Researcher: The target is the Rhodococcus equi virulence-associated protein: MVTTMTKCSNLRQQIMDDVQRRYGEYLDKDKVSCITSKIAAAENKYPAKTTLASAIFYIKVDTQITSEGGKHFSGNAGGLSSPGGGVLFGDLYTDDLDDLYTNTVSFQITMTPVFCSVLFFDSASNLLGHFEGGGVSTVSGVAGGTGSWS

The starting design is an 88-residue minibinder: SKKEAIEEKIKEFEDAIEEVKKEEPKNEINEIFLRQTLERKEEFLSELKKYLDGKIKSVKLKYPKDGFLFSLTEQKDGSFKISVEKLN

Where does it sit?

Modeller: Across a face of the target's strands, reaching the helix that carries R22 and the loop bearing F57. All structures and binding effects here are computed predictions, not measurements. Each mutant is compared with the parent sequence, the best design so far.

Researcher: Take N27→L/N30→S. The binder's loop residue N27 hydrogen-bonds to target S106 and the D122 backbone, and N30, in helix 2, rests against S106.

Modeller: This mutant is expected to be a far weaker binder, with no reliable placement on the target. Leucine cannot make asparagine's side-chain hydrogen bonds, a plausible cause, though either substitution could contribute.

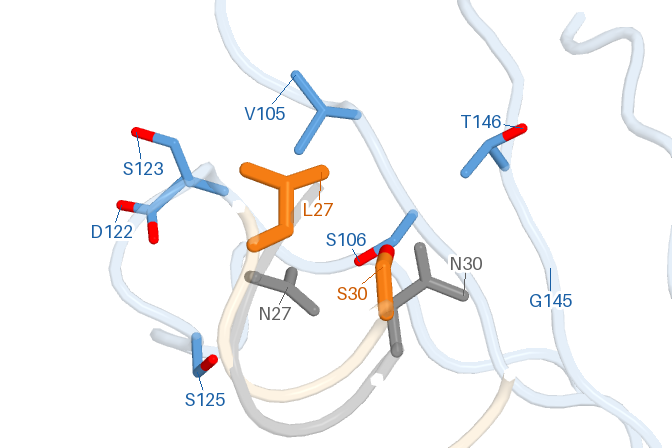
N27→L/N30→S near target S106 and D122, with old side chains gray, new ones orange and target residues blue. Each close-up shows one of several predicted models, with close polar atoms joined by dashes; the text counts only contacts that most of the models share.

Researcher: And Q36→L? In helix 2, Q36 only grazes target R22 and Y26.

Modeller: A far weaker binder is expected, and its position is uncertain. Such light contacts hardly explain that, though the spot may need a polar group.

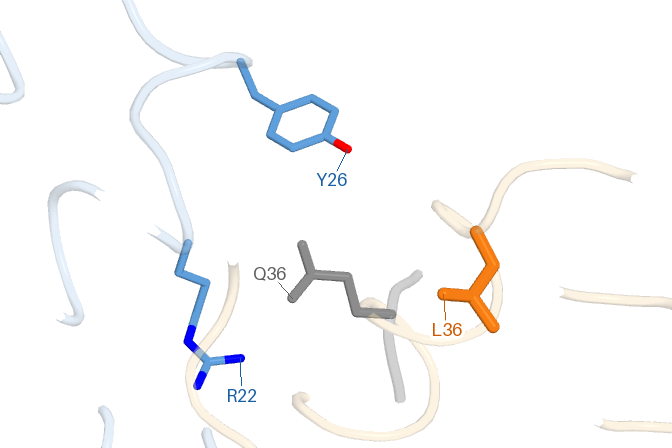
Q36→L, overlaid on the parent's pose, beside target R22 and Y26.

Researcher: What of N27→D/I82→L? N27 has those hydrogen bonds, while I82, in strand 3, skims target I56, S82 and P83.

Modeller: Predicted binding is about the same, so the parent stays. D27 hydrogen-bonds to target S106 and S125, and L82 meets I56. A small hydrogen-bond acceptor seems to suffice at 27.

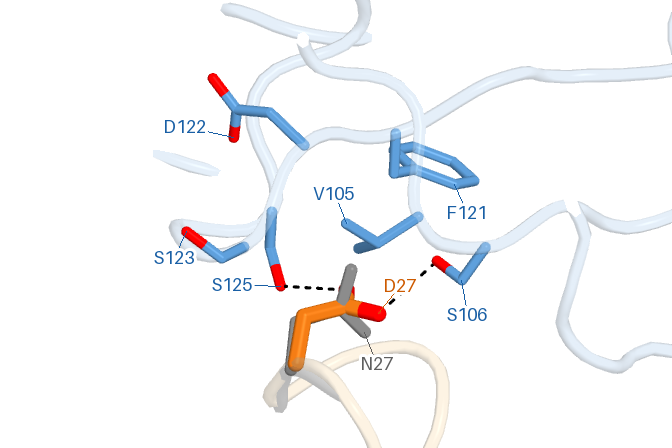
N27→D among target S106, D122, S123 and S125.

Researcher: Now A16→V/I29→L. A16, in helix 1, touches target F57, and I29, in helix 2, nestles among Y23, L27, F121 and S125.

Modeller: It is expected to be an equally good binder, and the parent stands. V16 adds target Y58, and L29 keeps isoleucine's partners, suggesting that this largely hydrophobic patch accepts either shape.

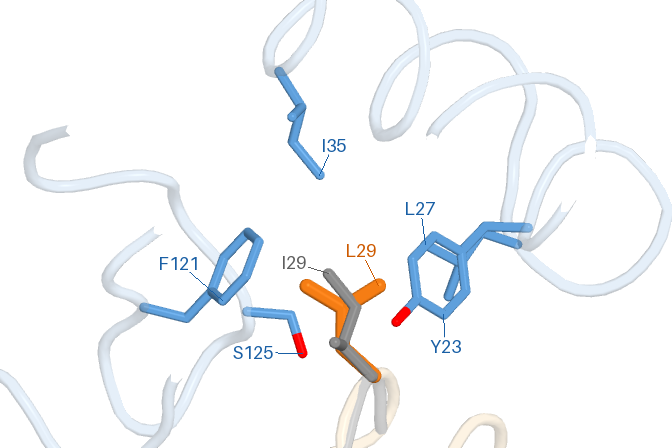
I29→L beside target Y23, L27 and F121.

Researcher: V84→A? This strand 3 valine lies against target S81, S82 and S140.

Modeller: The mutant is expected to be a stronger binder and becomes the parent sequence. A84 retains only target S140. Perhaps a smaller side chain lets the strand settle more comfortably against these polar serines.

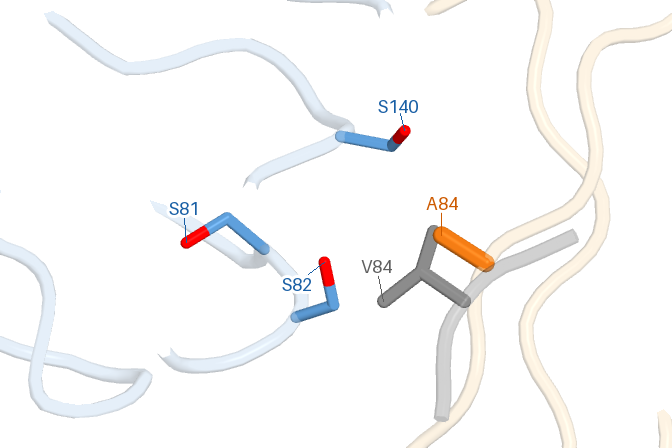
V84→A facing target S81, S82 and S140.

Researcher: How about T37→E/K86→R? T37, in helix 2, brushes target G78 and G79, and K86, in strand 3, brushes Q14 and T112.

Modeller: A stronger binder is expected, and both substitutions are carried forward. E37 hydrogen-bonds to the target's G79 backbone. R86 forms a salt bridge with target D18 and touches T112, although it nears the like-charged R21. Either new polar link could account for the gain.

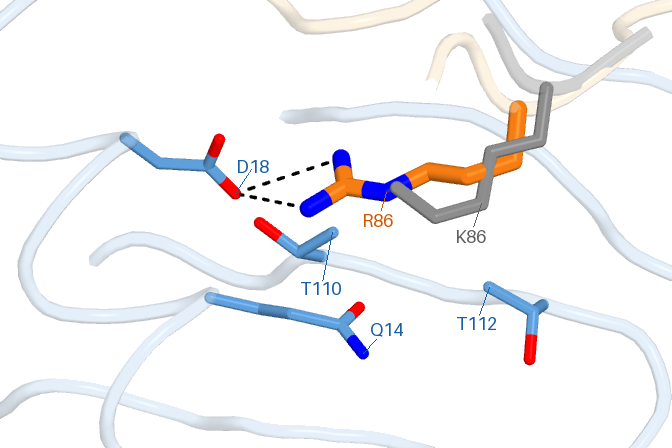
K86→R near target Q14, D18 and T112.

Researcher: Consider F13→Y/K65→R. F13, in helix 1, contacts target F57 and L80, and the loop residue K65 leans on R22 and Y26.

Modeller: Binding is predicted to be much the same, so neither is kept. Y13 holds target F57 but loses L80, while R65 hydrogen-bonds to Y26. These effects may offset each other.

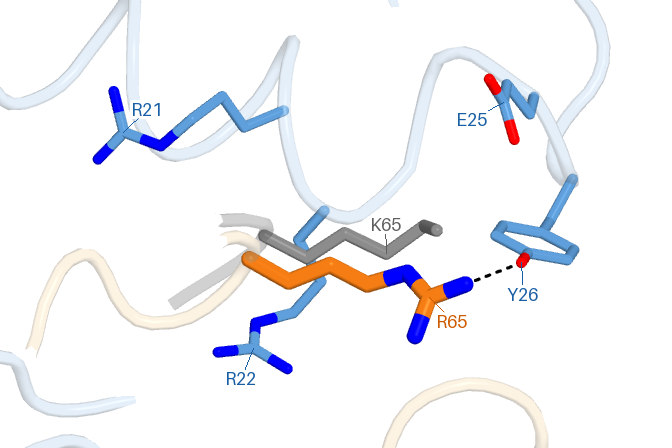
K65→R beside target R22 and Y26.

Researcher: E28→D? In helix 2, E28 touches target L27, and its backbone hydrogen-bonds to S125.

Modeller: That is expected to be a weaker binder. D28 keeps both interactions, but the binder's I29 loses target L27, and its Q36 loses a hydrogen bond that the parent now makes to the R22 backbone. The shorter side chain may shift the helix.

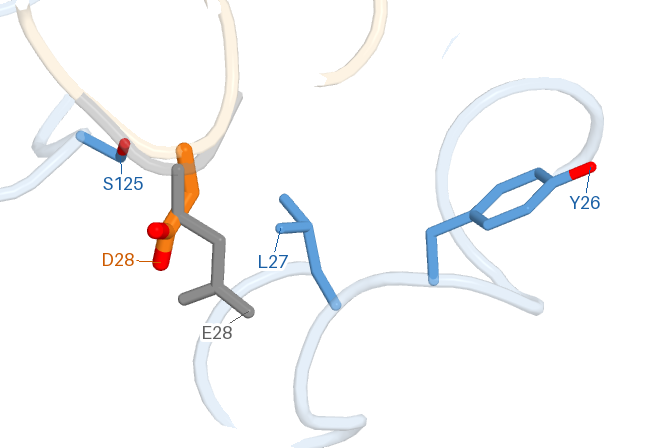
E28→D next to target L27 and S125.

Researcher: What about A16→M, where alanine meets target F57?

Modeller: Expect a weaker binder. M16 still touches F57, but the binder's F13 and I82 lose target L80. Since valine appeared tolerable, methionine's length may be what disturbs the fit.

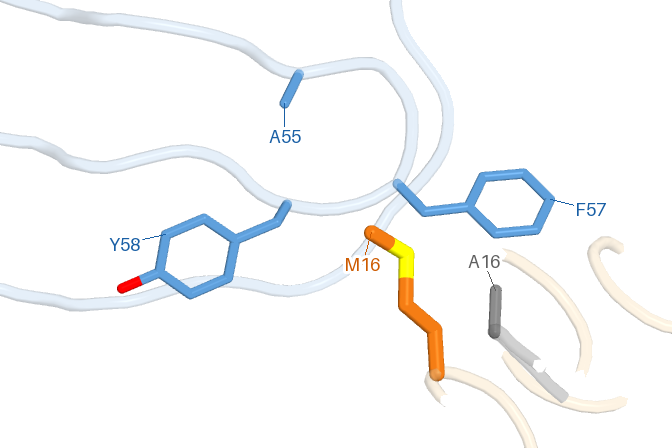
A16→M near target F57 and Y58.

Researcher: And E37→M? The glutamate lies over target G78 and G79, hydrogen-bonding to the latter's backbone.

Modeller: It is expected to be a comparable binder, leaving the parent in place. M37 trades the hydrogen bond for nonpolar contact with target V142 while staying on G79. That bond seems dispensable when a long side chain covers the spot.

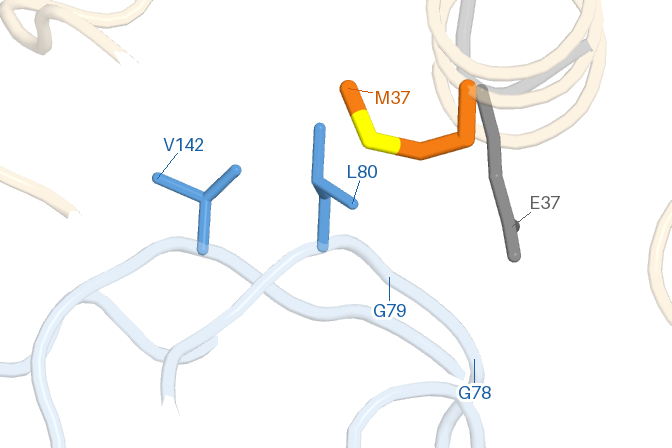
E37→M among target G78, G79 and V142.

Researcher: F68→D? In strand 2, F68 covers target T110, S140 and G141.

Modeller: The expectation is a weaker binder. D68 only just reaches target G141. A short, charged group is probably a poor replacement for a ring lying across this flat surface.

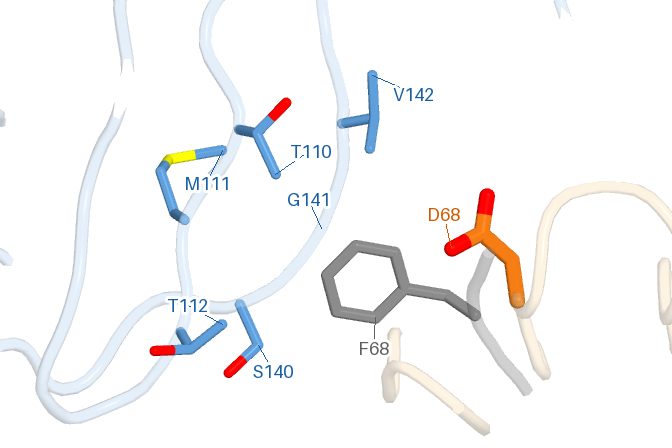
F68→D facing target T110, S140 and G141.

Researcher: Take Q36→M/A84→V. Q36 has its hydrogen bond to the target's R22 backbone, and A84 touches S140.

Modeller: Together they are expected to make a weaker binder. M36 loses the bond and only skims target R22 and V142, while V84 contacts S82 instead of S140. Valine fared worse here before, so methionine's share is unclear.

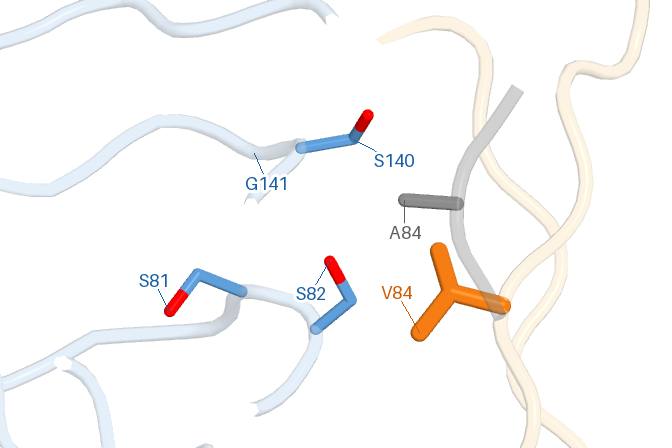
A84→V near target S82 and S140.

Researcher: What happens with N30→S/F68→Y? N30 now sits lightly by target S106, G145 and T146, and F68 spans T110, S140 and G141.

Modeller: This mutant is expected to be a weaker binder. S30 remains marginal. Y68 gains a hydrogen bond to the target's S140 backbone but loses T110, and the binder's Q36 and E37 lose their bonds to the target backbone. The interface may shift, though neither substitution can be singled out.

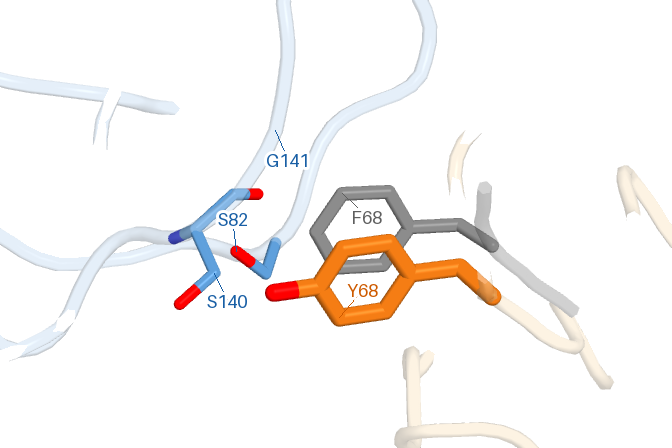
F68→Y by target S140 and G141, with the parent overlaid on the mutant's pose.

Researcher: Q36→V, replacing the glutamine that bonds to the target's R22 backbone?

Modeller: A weaker binder is expected. V36 makes no consistent contact with the target. Leucine, methionine and valine all lack glutamine's amide, so that group probably matters.

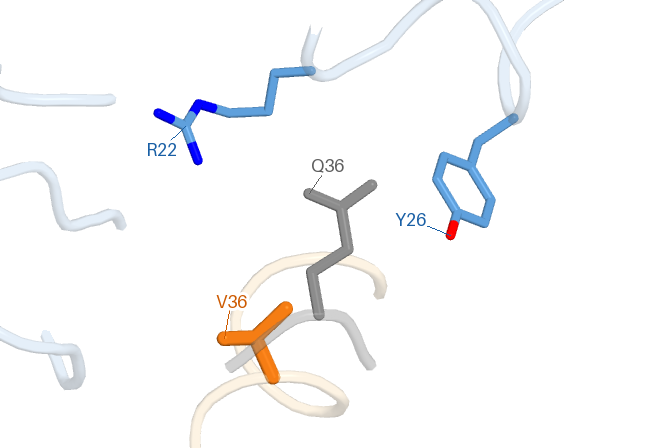
Q36→V near target R22 and Y26.

Researcher: And N30→Y, where asparagine makes only glancing contact with target S106, G145 and T146?

Modeller: It is expected to be a stronger binder and becomes the parent sequence. Y30 lies against all of those and target G144. Glycines leave the strand's backbone exposed, which likely offers the ring a flat seat.

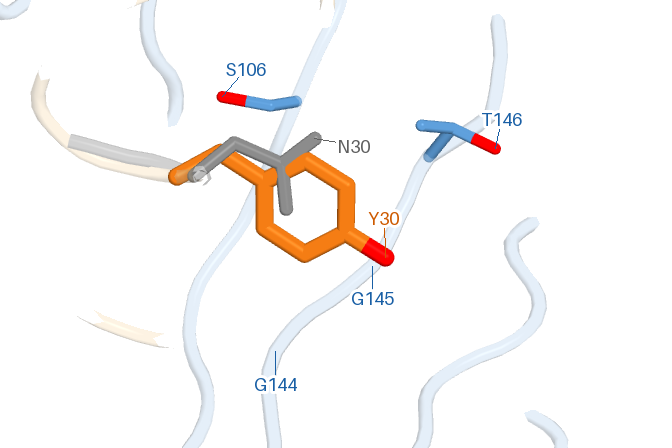
N30→Y beside target S106, G144, G145 and T146.

Researcher: K26→V/I29→K? The loop residue K26 touches target V105, and I29 sits among Y23, L27, F121 and S125.

Modeller: A much weaker binder is expected, with no dependable binding arrangement. Putting a charge into the hydrophobic patch at 29 is the likely cause, but V26 may contribute.

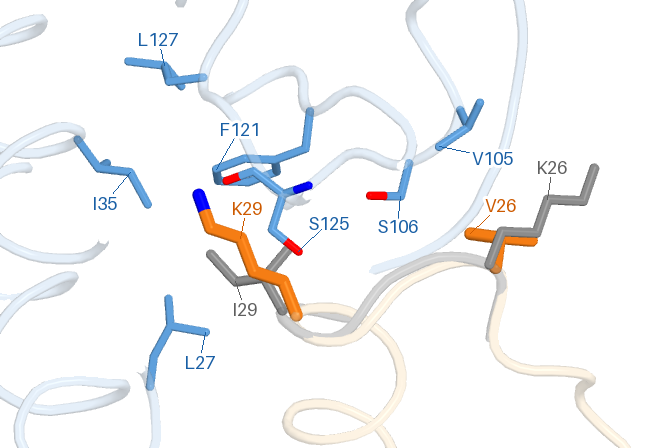
K26→V/I29→K, overlaid on the parent's pose, near target L27, V105 and F121.

Researcher: What about F68→M, replacing the ring over target T110, S140 and G141?

Modeller: It is expected to be a similar binder and is not adopted. M68 contacts target G141 and V142, suggesting that nonpolar bulk matters more here than aromaticity.

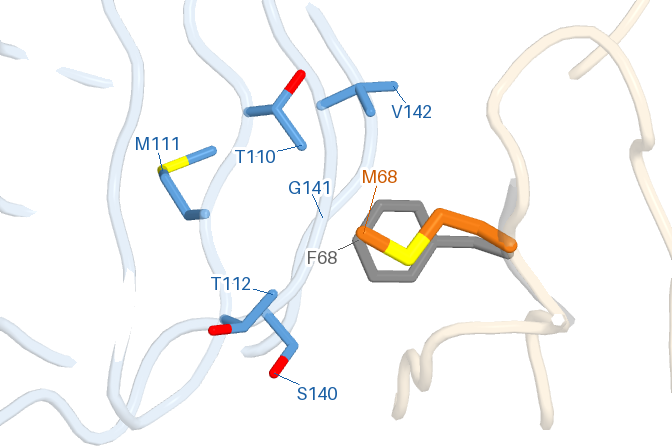
F68→M near target G141 and V142.

Researcher: Which design comes out best?

Modeller: The one carrying N30→Y/T37→E/V84→A/K86→R. It is expected to be a far stronger binder than the starting design, with a confidently predicted interface.

Its sequence is: SKKEAIEEKIKEFEDAIEEVKKEEPKNEIYEIFLRQELERKEEFLSELKKYLDGKIKSVKLKYPKDGFLFSLTEQKDGSFKISAERLN

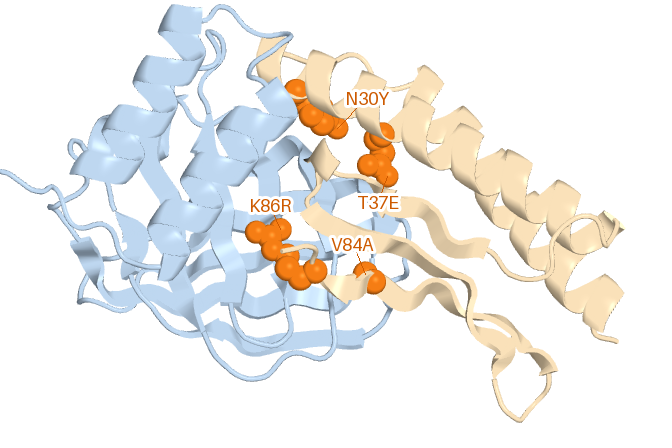
The final complex, target pale blue and binder pale orange, with side chains that differ from the start as orange spheres.

Researcher: So what does this target want from a binder?

Modeller: The predictions favor large, mostly nonpolar side chains over its glycine-rich strands: tyrosine at binder position 30, and phenylalanine or methionine at 68. The binder's F33, never varied, covers the same region. Position 29 suits isoleucine or leucine against target Y23, L27 and F121, while F13 and a small residue at 16 meet target F57.

Around these, the predictions favor asparagine or aspartate at binder position 27 for target S106, glutamate at 28, glutamine at 36 for the target's R22 backbone, and alanine at 84. Glutamate or methionine at 37 and arginine at 86, facing target D18, also fit, though their separate contributions are unresolved.

They disfavor nonpolar replacements at 36, aspartate at 28 or 68, methionine at 16 and valine at 84. Leucine at 27 and lysine at 29 also look risky, although each appears only alongside another substitution.